Variants of a minibinder against a cyanobacterial MPN domain-containing protein

The target was an MPN domain-containing protein from Cyanophyceae, with this sequence: MVLVLSNQQLLAMYSHAERVYPEECCGLMVGTLDASQAQPFKRVAELVALDNRWTPDVIESNAVEPGSDPGRSRHLSKQRRYWIDPADMLRVQKQARNKGLNIIGVYHSHPDHRAVPSECDRALAWPDYAYTIVSVQRGKAVDVQNWALDIAHQFQPEAMQIAPSSATDRMPLSA

The starting minibinder had this sequence: LLILILLDGREVRPADASDADKIEVVRRLMRVIANKAAGQPPDPDPSQNRPVVYGGKSGESLSKAELNAVTKEILQ

The predicted pose of the binder on its target:
Amino acid sequence: MVLVLSNQQLLAMYSHAERVYPEECCGLMVGTLDASQAQPFKRVAELVALDNRWTPDVIESNAVEPGSDPGRSRHLSKQRRYWIDPADMLRVQKQARNKGLNIIGVYHSHPDHRAVPSECDRALAWPDYAYTIVSVQRGKAVDVQNWALDIAHQFQPEAMQIAPSSATDRMPLSA
Amino acid sequence: LLILILLDGREVRPADASDADKIEVVRRLMRVIANKAAGQPPDPDPSQNRPVVYGGKSGESLSKAELNAVTKEILQ
């Protein structure tokens, strides 16, 4: 399985992740899955940037992080957690379906950490989704990695491919 | 086979549930998953721990594969 997105889409993820630093950003990848070819691929047609709706009341069980380094903040915050509310997911899924598309994945950022999934990320992850993580070090996007769950519910690297955008994907500079 | 258990005690199929009811069920379901993954005890309020019945199992007893199937059915 390969995740296919444009350079413009990748830069939009970086921009979103840098703009909300030092908090985690999050959003949805909307597109198509083509399983009819020898190499199956997920093609990103749209990104939907979302507000990170994490609060302590949403998931209290994530307040304790196994293997936390000494000297780290003892309180979880949007700097270490993200939450995509089911209301946003349902809205985006309905909008995508009206265009003949589906939600195919999630992107989020790790402020001052590597683009590697946490146990929290794994626990709440859905099979079949791509999980793209942007590492933002001191306010700059420095790495991006894509992940998917295997049959044992463990994250494995999923290949990313940057494809040329169509001529209709250009954004006006005045926007 | 999938039954949603609403906060007011009604039992409905996903096709008969409002968007607000679906959203609320999925929120409880995600909290049950997160609590179990963190080794936390279940919520003392039983209504918080049984957002669905799927294949004769409550939400606490579902595998990750079953949780994915349930969530997709609810959110479709």

All structures and binding effects described here were computed, and none was measured in an experiment.

The first design carried Met30→Gln, in the binder's first helix, where the methionine lay against the target's Trp83 and Pro86. With this mutation, the binder was predicted to attach about as firmly as before. Glutamine kept both contacts, although binder Asn35 and Gln40 lost touch with target Ser61. A polar side chain of similar length could apparently fill the same space. The starting design remained the best so far.

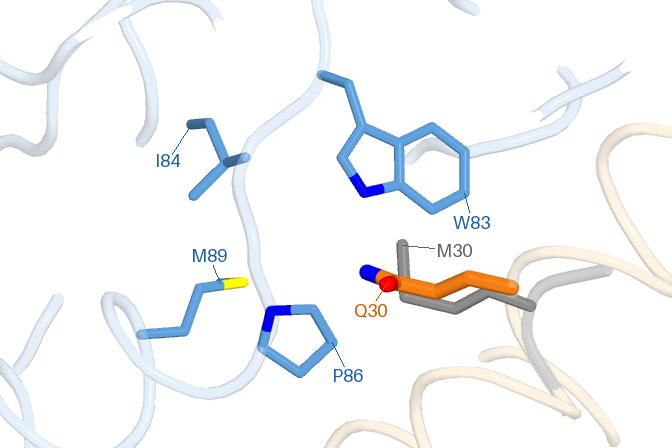
Met30→Gln, with the old side chain in gray, the new one in orange, and target Trp83, Ile84, Pro86 and Met89 in blue. Each close-up shows one of several predicted models, with close polar atoms joined by dashes; the text follows the consensus of the predictions, so the two can differ.

Next came Asp19→Leu, earlier in the same helix. The aspartate rested on target Leu90 and formed a salt bridge with target Lys94. Predicted affinity fell sharply from that of the starting design, and the binder could no longer be placed reliably on the target. Leucine might have suited the nonpolar neighbor, but it could not pair with a lysine, so the lost charge was the likely cause.

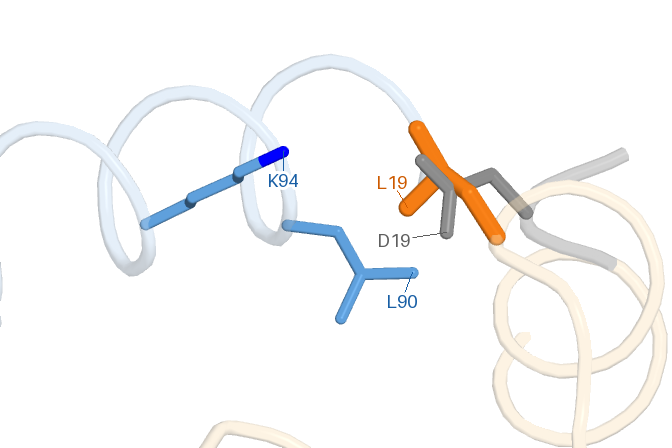
Asp19→Leu beside target Leu90 and Lys94.

Arg27→Lys changed a first-helix residue that made a salt bridge with target Asp85 and leaned on target Pro86. Relative to the starting design, this made a poorer predicted binder. Lysine still touched the proline, but the salt bridge was gone, as was the hydrogen bond from binder Asn35 to target Ser61. Positive charge alone seemed insufficient, perhaps because the pairing needed arginine's longer reach and broad guanidinium group.

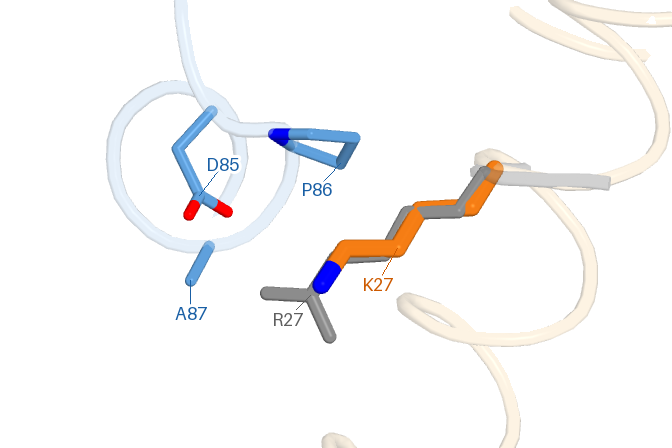
Arg27→Lys with target Asp85, Pro86 and Ala87.

Between those two positions came Ile23→Trp. The isoleucine sat on a nonpolar patch formed by the target's Pro86, Ala87 and Leu90. Modelled binding worsened greatly, and no dependable bound structure emerged. There were thus no new contacts to inspect, but tryptophan's rigid double ring was plausibly too large for the space.

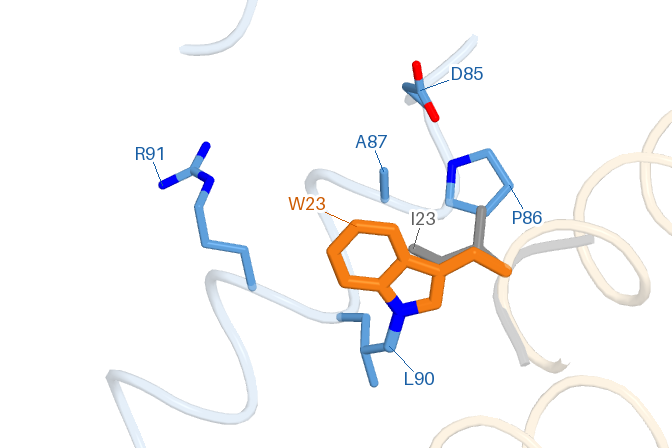
Ile23→Trp among target Asp85, Pro86, Ala87, Leu90 and Arg91.

Asp19→Met/Arg27→Asn replaced the binder's salt-bridge partners for target Lys94 and Asp85 together. Carrying this pair, the binder was expected to attach far less firmly than the starting design. Its position on the target was uncertain. Removing both charges offered a reasonable explanation, though the two effects could not be separated.

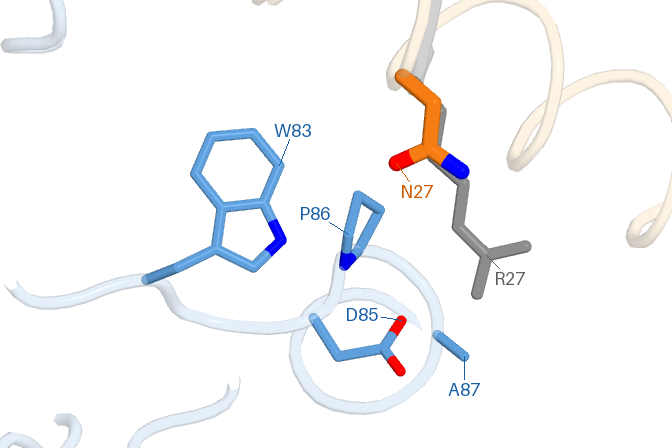
The Arg27→Asn mutation of this pair, with target Trp83, Asp85, Pro86 and Ala87.

Arg27→Met returned to the arginine alone, with its contacts to target Asp85 and Pro86. Computed affinity decreased steeply, with the starting design still the reference. Methionine lay against target Trp83 and Pro86 but made no salt bridge, and binder Ile23 and Met30 both came away from that proline. Together with the lysine result, this suggested that the ion pair helped to seat the helix and that nonpolar contact was no substitute.

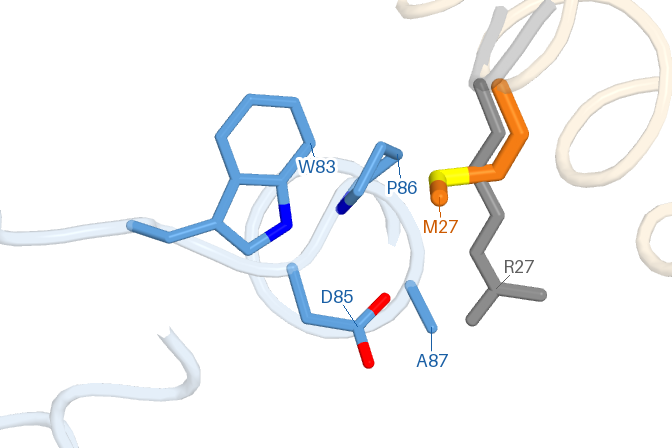
Arg27→Met near target Trp83, Asp85, Pro86 and Ala87.

Asp19→Asn/Met30→Glu altered the aspartate facing target Leu90 and Lys94 and the methionine facing target Trp83 and Pro86. Compared with the starting design, the result was a much poorer binder in the prediction. The binder shifted, and both new side chains only grazed those partners. Binder Ile23 and Arg27 left target Pro86, and binder Asn35 lost its hydrogen bond to target Ser61. Either removing the charge at 19 or putting one beside nonpolar rings at 30 could have been responsible, or both.

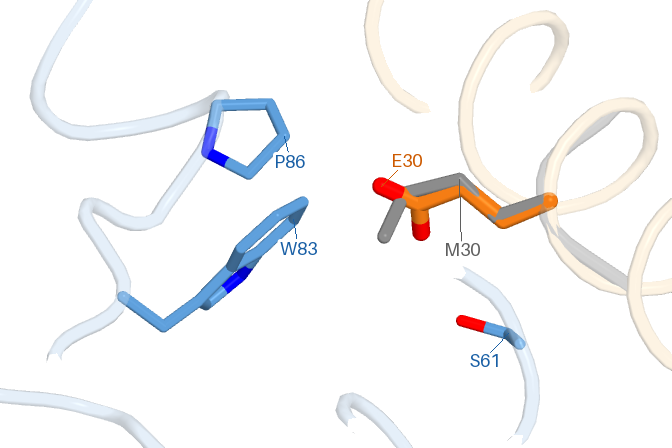
Met30→Glu with target Ser61, Trp83 and Pro86, the old binder overlaid on the new pose.

Ile23→Trp/Ala37→Phe put two aromatic rings on the first helix. The isoleucine had covered target Pro86, Ala87 and Leu90, while the alanine had scarcely reached target Ala123. Predicted binding worsened severely, with no trustworthy placement of the binder. The tryptophan had done as much alone, so this design said little about the phenylalanine. No mutation had yet been carried forward.

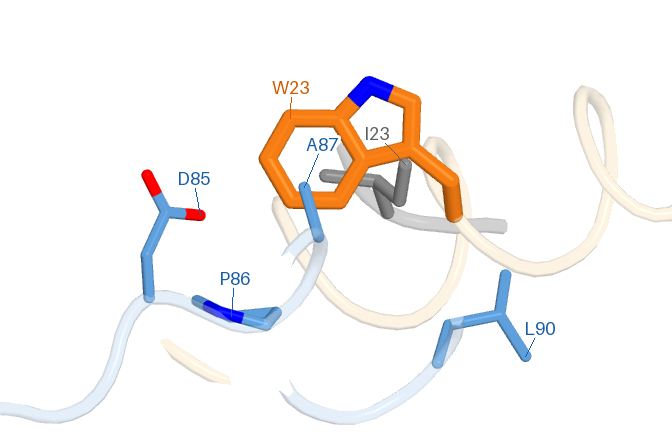
The Ile23→Trp mutation of this pair, beside target Asp85, Pro86, Ala87 and Leu90.

Ala34→Leu enlarged a first-helix residue whose only contact was target Ile59. With leucine there, the binder was predicted to attach more firmly than the starting design. The new side chain reached target Trp83 and Leu124 as well as Ile59. Nearby, binder Met30 gained contact with target Leu124 and binder Ile33 with target Ala123, although binder Asn35 gave up its hydrogen bond to target Ser61. Leucine probably filled a hydrophobic hollow that alanine had left open. This became the best design so far.

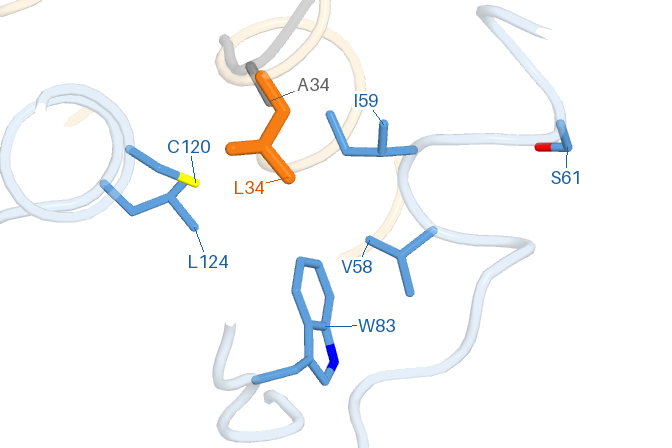
Ala34→Leu among target Val58, Ile59, Ser61, Trp83, Cys120 and Leu124.

On that background came Asp19→Leu/Thr71→Ile. The aspartate had met target Leu90 and Lys94, and the threonine, in the binder's second helix, had rested on target Trp126. Modelled affinity dropped far below that of the best design so far, and the complex had no reliable arrangement. Leucine at 19 had already been very damaging alone and could account for this, leaving the effect of isoleucine at 71 unknown. Neither was kept.

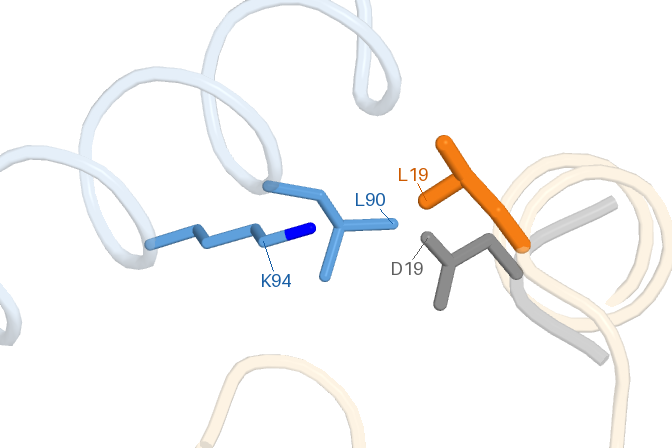
The Asp19→Leu mutation of this pair, with target Leu90 and Lys94.

Lys64→Ile changed a second-helix lysine that lay close to another positive side chain, target Arg122. Relative to the best design so far, it gave a better predicted binder. Isoleucine settled against target Ala123 and His153, and binder Asn68 gained contact with target Leu124 and Trp126. Hydrogen bonds from binder Arg31 and Asn68 to the target backbone, at Asp57 and Ala125 respectively, were lost. The gain likely came from exchanging charge repulsion for nonpolar contact. Ile64 was carried forward with Leu34.

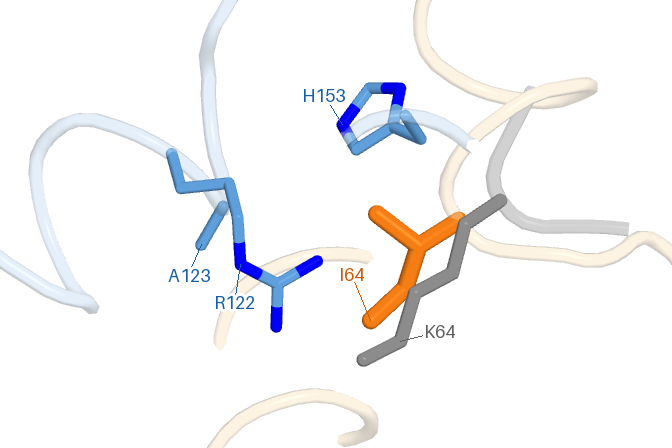
Lys64→Ile beside target Arg122, Ala123 and His153.

One turn along that helix was Asn68→His. The asparagine hydrogen-bonded to the backbone of target Ala123 and nestled among target Leu124, Ala125, Trp126 and His153. Computed binding worsened against the best design so far. Histidine kept the hydrogen bond but lost contact with target Ala125. Binder Ile64 and Ala65 also parted from target His153, and binder Met30 from target Leu124. The ring may have been too bulky for this snug site, and asparagine stayed.

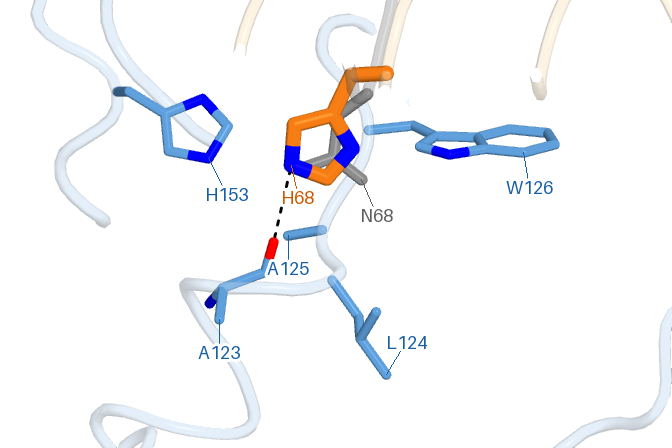
Asn68→His among target Ala123, Leu124, Ala125, Trp126 and His153.

Another turn along came Lys72→Arg. The lysine lay across the target's Trp126, Pro127 and Tyr129, with a hydrogen bond to that proline's backbone and a salt bridge to target Asp128. Carrying arginine, the binder was expected to attach about as firmly as the best design so far. Arginine kept the aromatic contacts and the hydrogen bond, but lost the salt bridge and the packing against the proline. Binder Arg31 and Asn68 gained hydrogen bonds to the target's Asp57 backbone and Trp126 respectively, while binder Ile64, Ala65 and Asn68 left target His153. Gains and losses seemed to cancel, and lysine was retained.

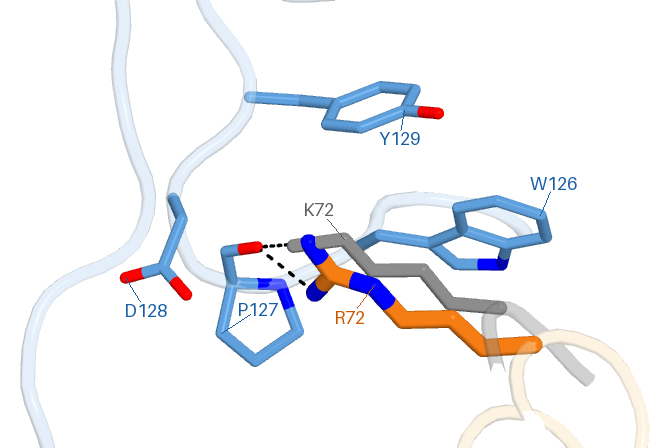
Lys72→Arg with target Trp126, Pro127, Asp128 and Tyr129.

Met30→Gln/Asn35→Arg brought us back to the first helix. By now the methionine touched target Trp83, Pro86 and Leu124, while the asparagine only brushed target Asn62. Predicted affinity increased over that of the best design so far. Glutamine hydrogen-bonded to target Trp83 and stayed against Leu124, and arginine made only glancing contact with target Ile59 and Glu60. The hydrogen bond may have helped, as may a loose attraction between the arginine and that glutamate. Glutamine alone had made little difference in the starting design, before Leu34 and Ile64 were present, so neither mutation could take the credit. Both were kept.

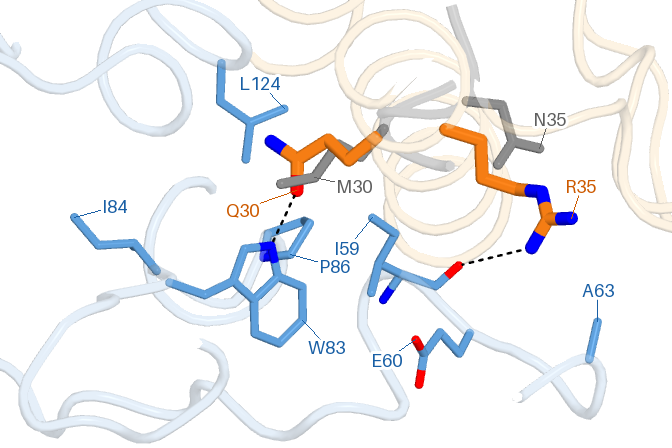
Met30→Gln/Asn35→Arg with target Ile59, Glu60, Trp83, Pro86 and Leu124.

Leu75→Glu lay at the end of the second helix, where leucine contacted the target's Pro86, Met89, Leu90 and Trp126. Relative to the best design so far, it made a far poorer predicted binder. Glutamate touched only Met89 and Trp126 of that group, binder Ala65 and Asn68 lost target His153, and the asparagine also lost target Ala125. Placing a charge in this hydrophobic patch was probably costly, and leucine stayed.

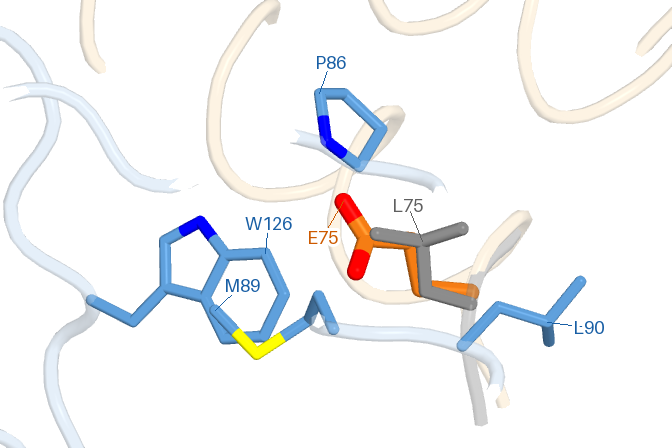
Leu75→Glu among target Pro86, Met89, Leu90 and Trp126.

The best design overall carried Met30→Gln/Ala34→Leu/Asn35→Arg/Lys64→Ile. It was predicted to bind far better than the starting design, with a confidently modelled interface, and had this sequence: LLILILLDGREVRPADASDADKIEVVRRLQRVILRKAAGQPPDPDPSQNRPVVYGGKSGESLSIAELNAVTKEILQ

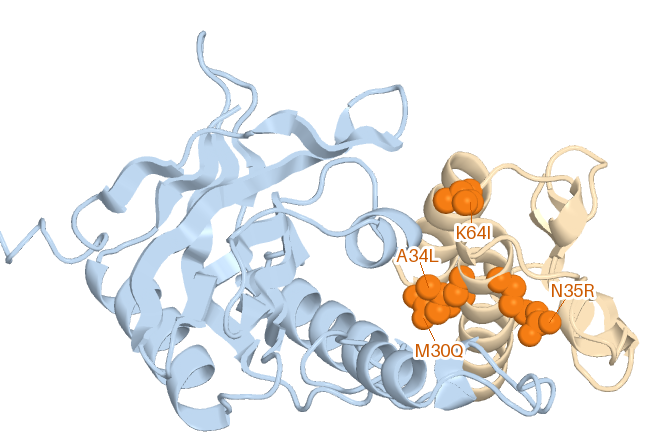
The whole final complex, with the target in pale blue, the binder in pale orange, and side chains that differ from the start as orange spheres.

So what did this target want from a binder? On the first helix, the predictions favored a moderately sized hydrophobic residue, Ile23, over target Pro86, Ala87 and Leu90, flanked by salt bridges from Asp19 to target Lys94 and from Arg27 to target Asp85. Farther along, they favored leucine over alanine at 34, reaching toward target Ile59 and Leu124, and Gln30 together with Arg35, the glutamine hydrogen-bonding to target Trp83.

On the second helix, they favored nonpolar Ile64 by target His153, compact Asn68 against the target backbone at Ala123, and hydrophobic Leu75 among target Pro86, Met89, Leu90 and Trp126. Either lysine or arginine served at binder position 72, beside target Trp126 and Tyr129. The changes to avoid in the binder, by these predictions, were breaking either first-helix salt bridge, even by swapping arginine for lysine, adding bulky rings at 23 or 68, placing a positive charge near target Arg122, and putting an acid at 75.